# Minibinder design against a Pseudomonadota phage protein

Target, a phage protein from Pseudomonadota (possibly a single domain): MQPKTPWNPSLKAMNRVKNPLPIPSDCQHCGDTVEIVHHDELYGRSYGDWPWAYRCKGCGSYVGMHPFTNIPLGTLATTEMREARKRCKSPFEALYKSGKLTRSDAYKRLAEKLGIEHEACHFGWFDVEMCHKAEQAAREIFIEIYRS

Starting binder: QFKISEAAYQLLQKMSRAFAKGGDARAEVRRLVREYKSRLSKGEAAVVRLFIRSFPHHHIHVDFQ

Predicted starting complex, target first:
Amino acid sequence: MQPKTPWNPSLKAMNRVKNPLPIPSDCQHCGDTVEIVHHDELYGRSYGDWPWAYRCKGCGSYVGMHPFTNIPLGTLATTEMREARKRCKSPFEALYKSGKLTRSDAYKRLAEKLGIEHEACHFGWFDVEMCHKAEQAAREIFIEIYRS
Amino acid sequence: QFKISEAAYQLLQKMSRAFAKGGDARAEVRRLVREYKSRLSKGEAAVVRLFIRSFPHHHIHVDFQ
Repeated sequence: MQPKTPWNPSLKAMNRVKNPLPIPSDCQHCGDTVEIVHHDELYGRSYGDWPWAYRCKGCGSYVGMHPFTNIPLGTLATTEMREARKRCKSPFEALYKSGKLTRSDAYKRLAEKLGIEHEACHFGWFDVEMCHKAEQAAREIFIEIYRS
Repeated sequence: QFKISEAAYQLLQKMSRAFAKGGDARAEVRRLVREYKSRLSKGEAAVVRLFIRSFPHHHIHVDFQ
């Protein structure tokens, strides 16, 4: 059997991804072409079992892929966006890791606070401004769930 | 389910505002924790610690002894 690549992904892995994000064609930040790159080109080494990412040729914004697929983990991200996404996920995860909410309930409350549809509530879709709003929303929800 | 006291609620709200202002919240959060810690139950201290640790970019460590 040939090794799987982003150009020959595992159909089994592809089918396991729920709510897949669109494959990027043009960079939303600068409009240049998006290419598939190996982690060695990004980091100087490989991480995990699937060392592939989408990267903009123009500005270098990038995003990884779900393992053994060509499905992006999120939209192309600048360094600032990646840091903002990481920052806002931590207080959100605390909402359901405490046991006070299910993961599904936490997402529902976050979407309500942000004023967006439930199906649009993906951290991989958030720009820097939305990440800041999500961080604040998570703080508010945290306080609310322990008050009630 | 566990409910927090008014003191714990006030502390969380004040810390939330400190985090929202931007800049370095560490000194303000430490001051707030010192002010409130004698009024927190053991369970409330754990909730406050979870809240602070959920924002690791602030690198704030507090001791509720």

All structures and effects described here are computed predictions, and real binding may differ.

## Round 1: Phe2Leu/Lys3Arg/Leu50Glu

In the binder's opening loop, Phe2 rests on target Tyr146 and hydrogen-bonds through its backbone to Lys100, while Lys3 lies against target Ser148. Leu50, in helix 3, contacts target Ala94, Ser98 and Phe142. The triple variant is predicted to bind more strongly than the starting design and becomes the baseline.

Leu2 keeps Tyr146 but loses the hydrogen bond, and Arg3 only grazes the target. Glu50 stays against Phe142 and forms a salt bridge with Lys100. That charge pairing is a plausible source of the gain, though the swaps are not separated here.

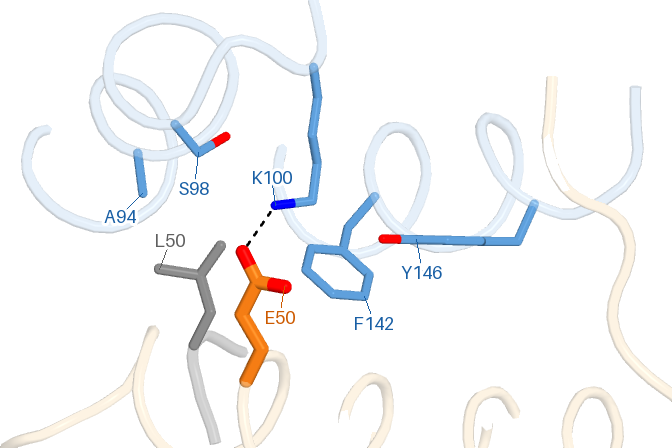
Leu50Glu with the old side chain in gray, the new one in orange, and target residues including Lys100 and Phe142 in blue. Throughout, dashed lines are the polar contacts of just the one model drawn; the text follows the consensus of the predictions, so the two can differ.

## Round 2: Gln1Gly/Leu2Ile/Phe55Ile

Binder Gln1 touches target Ser148, Leu2 touches Tyr146, and Phe55 in helix 3 spans Pro91, Glu135 and Arg139. With these swaps, predicted binding strength shrinks, so the baseline stays.

Gly1 and Ile2 hardly reach the target, and Ile55 retains only Arg139. Lost packing probably explains the drop, but no single swap can be blamed.

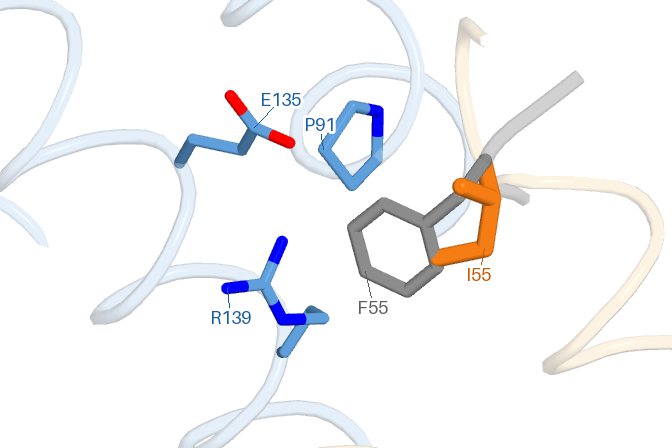
Phe55Ile with target Pro91, Glu135 and Arg139.

## Round 3: Glu50Tyr

Binder Glu50 pairs with target Lys100 and leans on Phe142. Should tyrosine replace it, the target is expected to be held more weakly, and the swap is dropped.

Tyr50 contacts Phe142 and hydrogen-bonds to the backbone of target Ala94 and Ser98. These additions apparently cannot make up for the missing salt bridge and for binder Leu2 and Phe51 losing Tyr146 and Ile143, respectively.

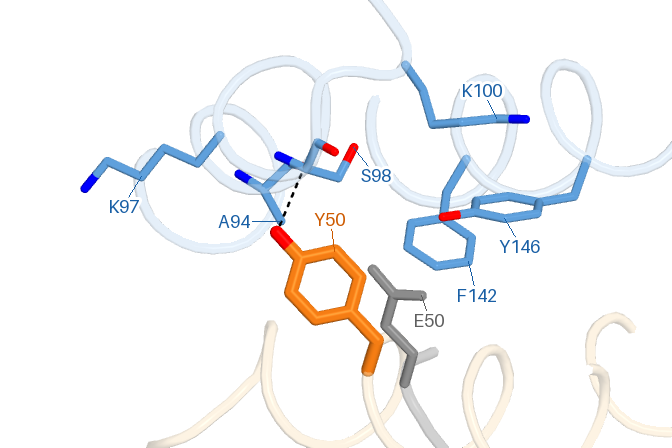
Glu50Tyr with target Ala94, Ser98, Lys100 and Phe142.

## Round 4: Gln1Tyr/Phe51Thr/Phe55Ala

Binder Gln1 sits by target Ser148. In helix 3, Phe51 covers target Arg139, Phe142 and Ile143, and Phe55 covers Pro91, Glu135 and Arg139. Computed affinity falls sharply relative to the baseline, and none of the swaps is kept.

The variant cannot be placed reliably on the target. Removing both rings likely strips much of the interface's nonpolar surface, although Tyr1 could also contribute.

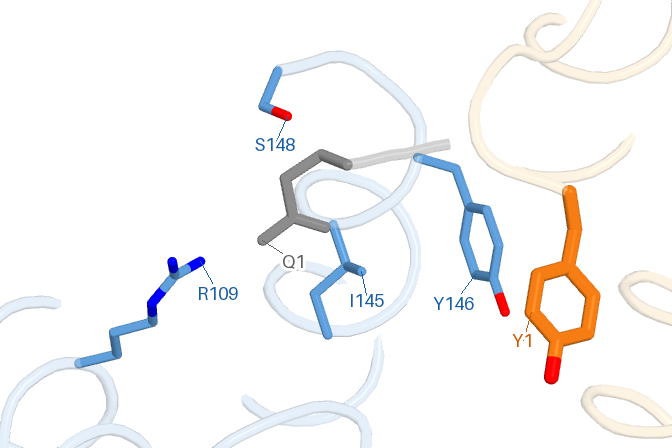
Gln1Tyr laid onto the earlier design's pose, with target Ile145, Tyr146 and Ser148.

## Round 5: Phe51Ser

This round changes only binder Phe51, the ring lying across target Arg139, Phe142 and Ile143. The prediction is a far worse binder, so phenylalanine stays.

Again no dependable bound structure emerges. A small, polar serine presumably cannot cover this largely hydrophobic patch, and the loss of this ring could by itself account for round 4.

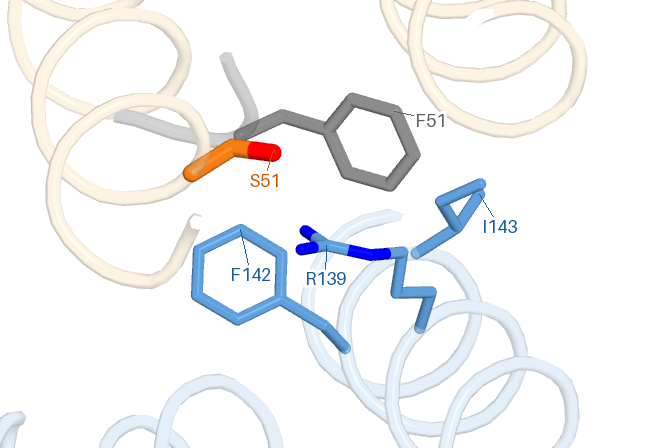
Phe51Ser with target Arg139, Phe142 and Ile143.

## Round 6: Arg3Ile

Arg3, in the binder's opening loop, only brushes target Tyr146 and Ser148. The Arg3Ile variant is predicted to bind about as well as the baseline, which remains in place.

Ile3 is just as peripheral, suggesting that this side chain matters little. Elsewhere, binder Glu50 loses its salt bridge while Ser16 and Ser54 gain hydrogen bonds to the target, changes that may offset each other.

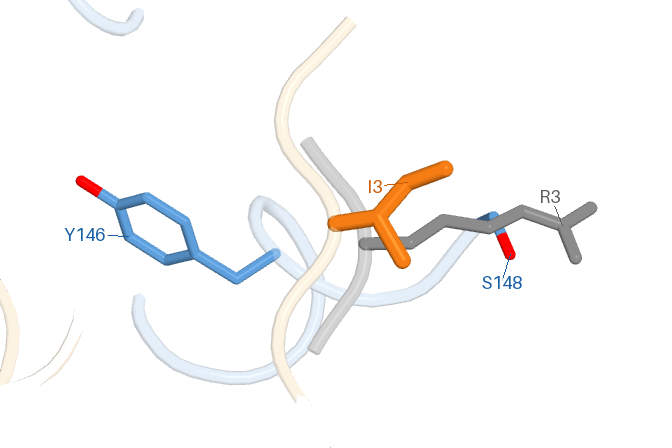
Arg3Ile with target Tyr146 and Ser148.

## Round 7: Ser16Ile

Ser16, in binder helix 1, hydrogen-bonds to target Gln136. With isoleucine there, modelled binding strength shrinks greatly, and serine is retained.

Ile16 makes a backbone hydrogen bond to Gln136 and presses against target Arg139, Glu140 and Ile143. However, binder Glu6 loses its salt bridge to Arg147, and Phe55 leaves Pro91. A bulky, branched group in this mostly polar spot may push the binder out of position.

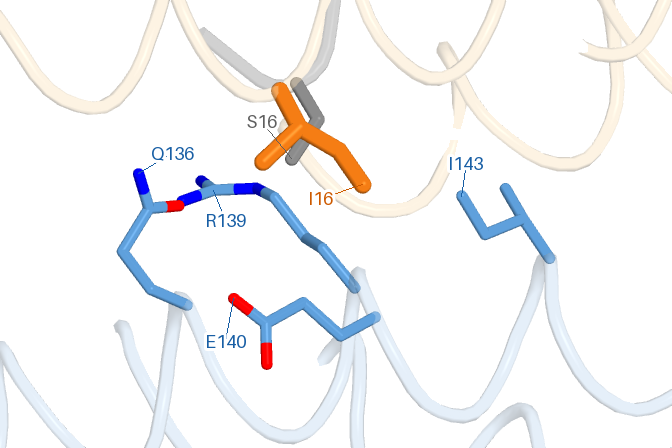
Ser16Ile with target Gln136, Arg139, Glu140 and Ile143.

## Round 8: Tyr9Gln/Ser38Arg

Tyr9 in binder helix 1 lies against target Ile143 and Arg147, whereas Ser38 in helix 2 has no lasting contact. If both swaps are adopted, the expected grip on the target is weaker, so neither is carried forward.

Gln9 only skims Tyr146 and Arg147, Arg38 stays unengaged, and binder Glu6 loses its salt bridge. The missing aromatic ring is the likelier cause, though it is not tested alone.

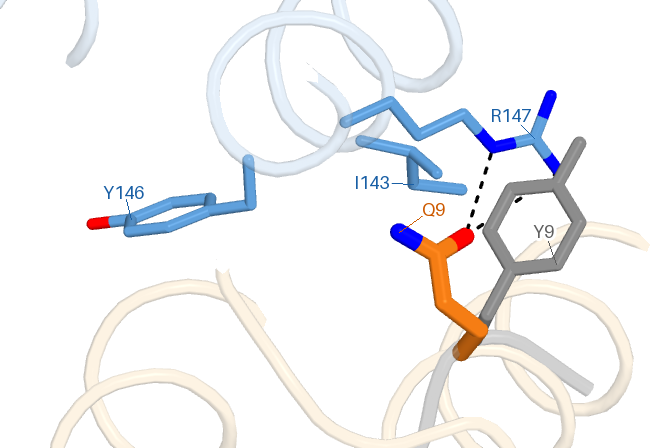
Tyr9Gln with target Ile143, Tyr146 and Arg147.

## Round 9: Ala20Thr/Glu50Arg

Ala20 in binder helix 1 is marginally in contact with target Gln136 and Arg139, and Glu50 pairs with Lys100. Computed affinity declines, leaving the baseline unchanged.

Thr20 hydrogen-bonds to both Gln136 and Arg139. Arg50 contacts target Ser98 and Phe142 and hydrogen-bonds to Tyr146, but its positive charge cannot pair with Lys100. The charge reversal may outweigh the new bonds, although Thr20's own effect is unknown.

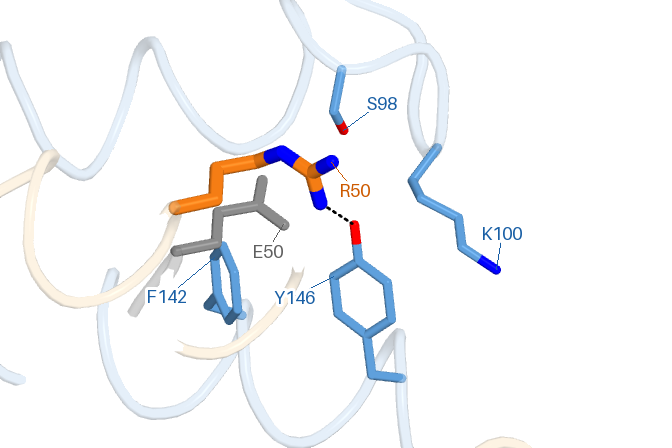
Glu50Arg with target Ser98, Lys100, Phe142 and Tyr146.

## Round 10: Leu12Ile

Leu12 in binder helix 1 rests against target Ile143. Its isomer gives a much worse predicted binder and is discarded.

The model finds no trustworthy placement for the variant. Isoleucine branches closer to the backbone and suits helices less well, so it may disturb the local fit. The contact with Ile143 alone does not explain so large a loss.

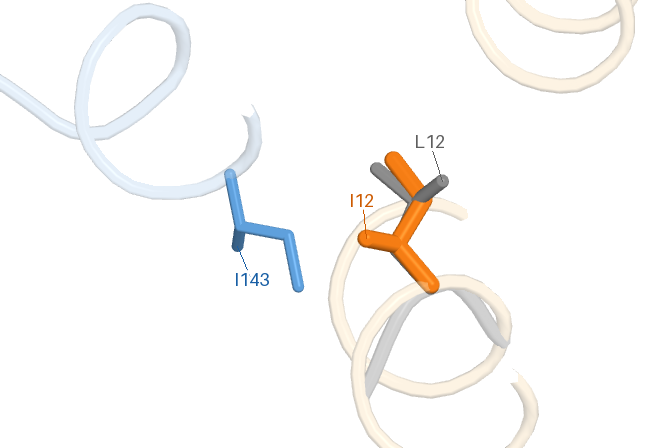
Leu12Ile laid onto the earlier design's pose, with target Ile143.

## Round 11: Glu50Gln

Binder Glu50, which touches target Lys100 and Phe142, gives way to a neutral residue of nearly the same shape. The Glu50Gln variant is a weaker predicted binder than the baseline, so glutamate stays.

Gln50 keeps Phe142 but has no salt bridge, and binder Phe51 slips off Ile143. This is the clearest sign that the negative charge helps.

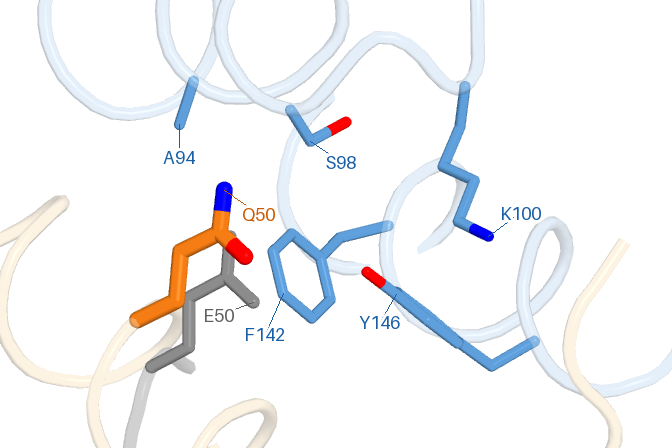
Glu50Gln with target Lys100 and Phe142.

## Round 12: Gln13Met/Ala20Gly

In binder helix 1, Gln13 just reaches target Ile143, and Ala20 grazes Gln136 and Arg139. For this variant, predicted binding strength grows, and it becomes the baseline.

Met13 settles against Ile143, while Gly20 has only faint contact with Arg139. Binder Ser16 now hydrogen-bonds to Arg139 through both backbone and side chain. Methionine plausibly suits the hydrophobic Ile143, and glycine may let the helix approach more closely, but their contributions cannot be separated.

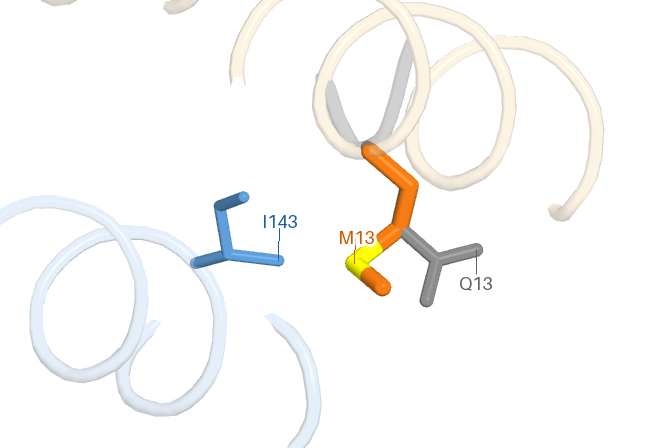
Gln13Met with target Ile143.

## Round 13: Leu12Phe

Binder Leu12, still against target Ile143, is exchanged for a larger aromatic residue. With this swap, the target is expected to be held far more weakly, and leucine remains.

The bound arrangement is too uncertain to read contacts from. Together with Leu12Ile, this suggests that the position needs leucine's particular shape and that hydrophobicity is not enough.

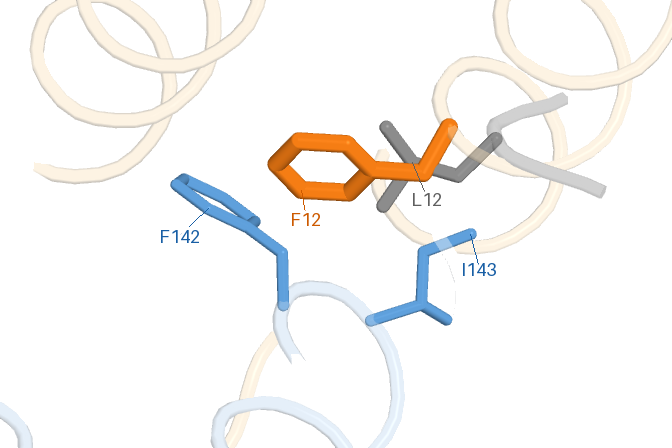
Leu12Phe with target Phe142 and Ile143.

## Round 14: Ser16Asp

Binder Ser16 lies against target Arg139 and hydrogen-bonds to it. With aspartate, computed affinity declines relative to the baseline, and the swap is set aside.

Asp16 trades the hydrogen bonds for a salt bridge with Arg139, but also sits near the negatively charged target Glu140. Repulsion may outweigh the new pairing. Given the isoleucine result, a small, neutral, polar side chain seems to fit best.

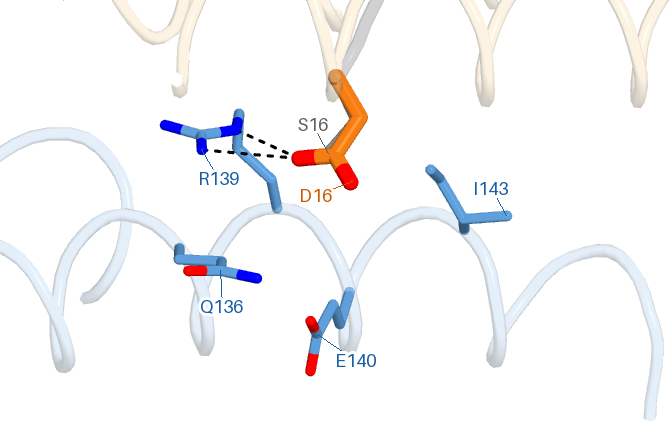
Ser16Asp with target Arg139 and Glu140.

## Round 15: Ser54Leu

Ser54 in binder helix 3 makes only glancing contact with target Pro91 and Phe142. Leucine gives a better predicted binder and joins the baseline.

Leu54 nestles against target Ala94 and Phe142. Neighboring binder Phe55 gains Ala138 and Phe142 while giving up Glu135, and Leu2 leaves Tyr146. The larger nonpolar side chain appears to fill hydrophobic space that serine leaves open.

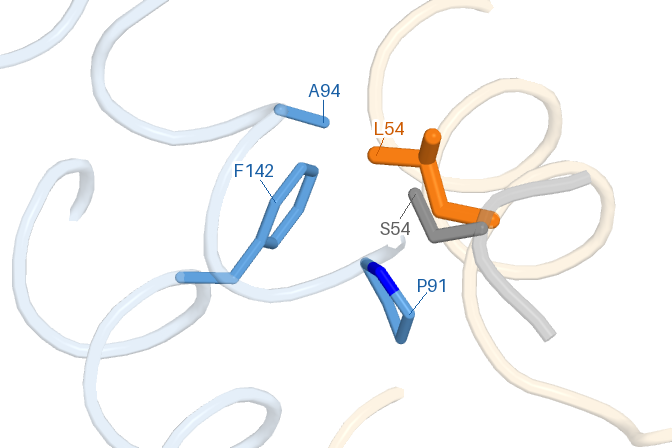
Ser54Leu with target Pro91, Ala94 and Phe142.

## Round 16: Glu50Leu/Leu54Ala

Binder Glu50 pairs with target Lys100, Leu54 contacts Ala94, and both touch Phe142. The double variant is predicted to be a much weaker binder than the baseline and is not kept.

Leu50 retains only Phe142, and Ala54 shifts to target Pro91, with a backbone hydrogen bond to Ser90. Binder Phe51 loses Ile143, and Phe55 loses Ala138 and Phe142. Removing both the charge and the nonpolar bulk probably compounds the damage.

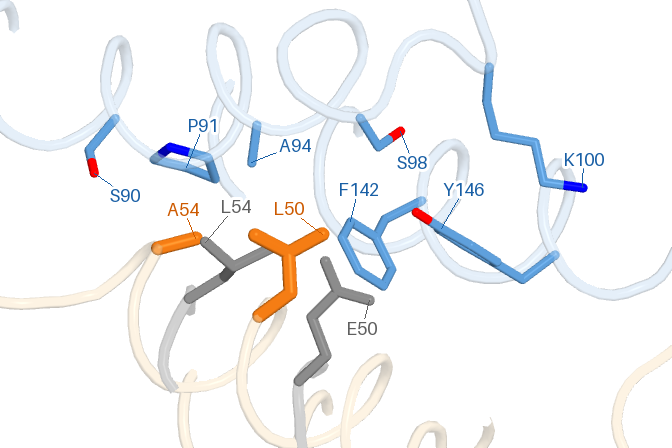
Glu50Leu/Leu54Ala with target Ser90, Pro91, Ala94, Lys100 and Phe142.

## The resulting design

The best design is the round 15 baseline, carrying Phe2Leu/Lys3Arg/Gln13Met/Ala20Gly/Leu50Glu/Ser54Leu. It is predicted to bind far better than the starting binder, with a confidently modelled interface.

Final sequence: QLRISEAAYQLLMKMSRAFGKGGDARAEVRRLVREYKSRLSKGEAAVVREFIRLFPHHHIHVDFQ

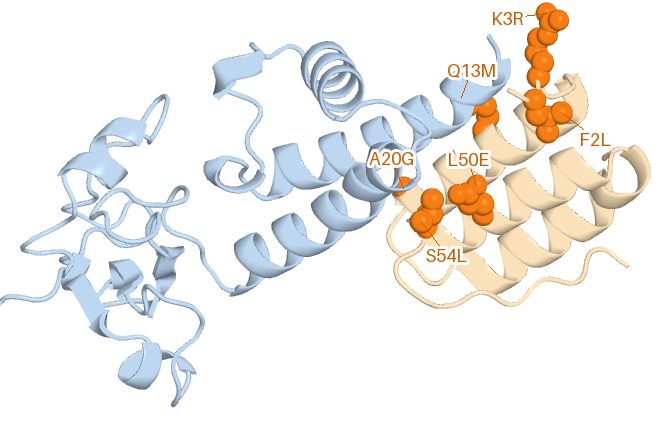
The final complex, with the target in pale blue, the binder in pale orange, and side chains that differ from the start as orange spheres.

## What this target wants

The predictions favor nonpolar coverage of the target helix bearing Arg139, Phe142, Ile143 and Tyr146. Binder helix 3 supplies Val47, the rings of Phe51 and Phe55, and Leu54, which also reaches target Ala94. Helix 1 surrounds Ile143 with Tyr9, Leu12 and Met13, while binder Ile4 adds a backbone hydrogen bond to Tyr146.

Around this core, they favor a negative charge at binder position 50, facing target Lys100, and a small, neutral hydrogen-bonding residue at position 16, facing Arg139. Position 3 appears tolerant.

They argue against shrinking the aromatic residues, reshaping Leu12, removing the charge at position 50, or putting bulk or an acid at position 16. A new hydrogen bond or salt bridge is not expected to help if it costs existing packing or brings like charges together.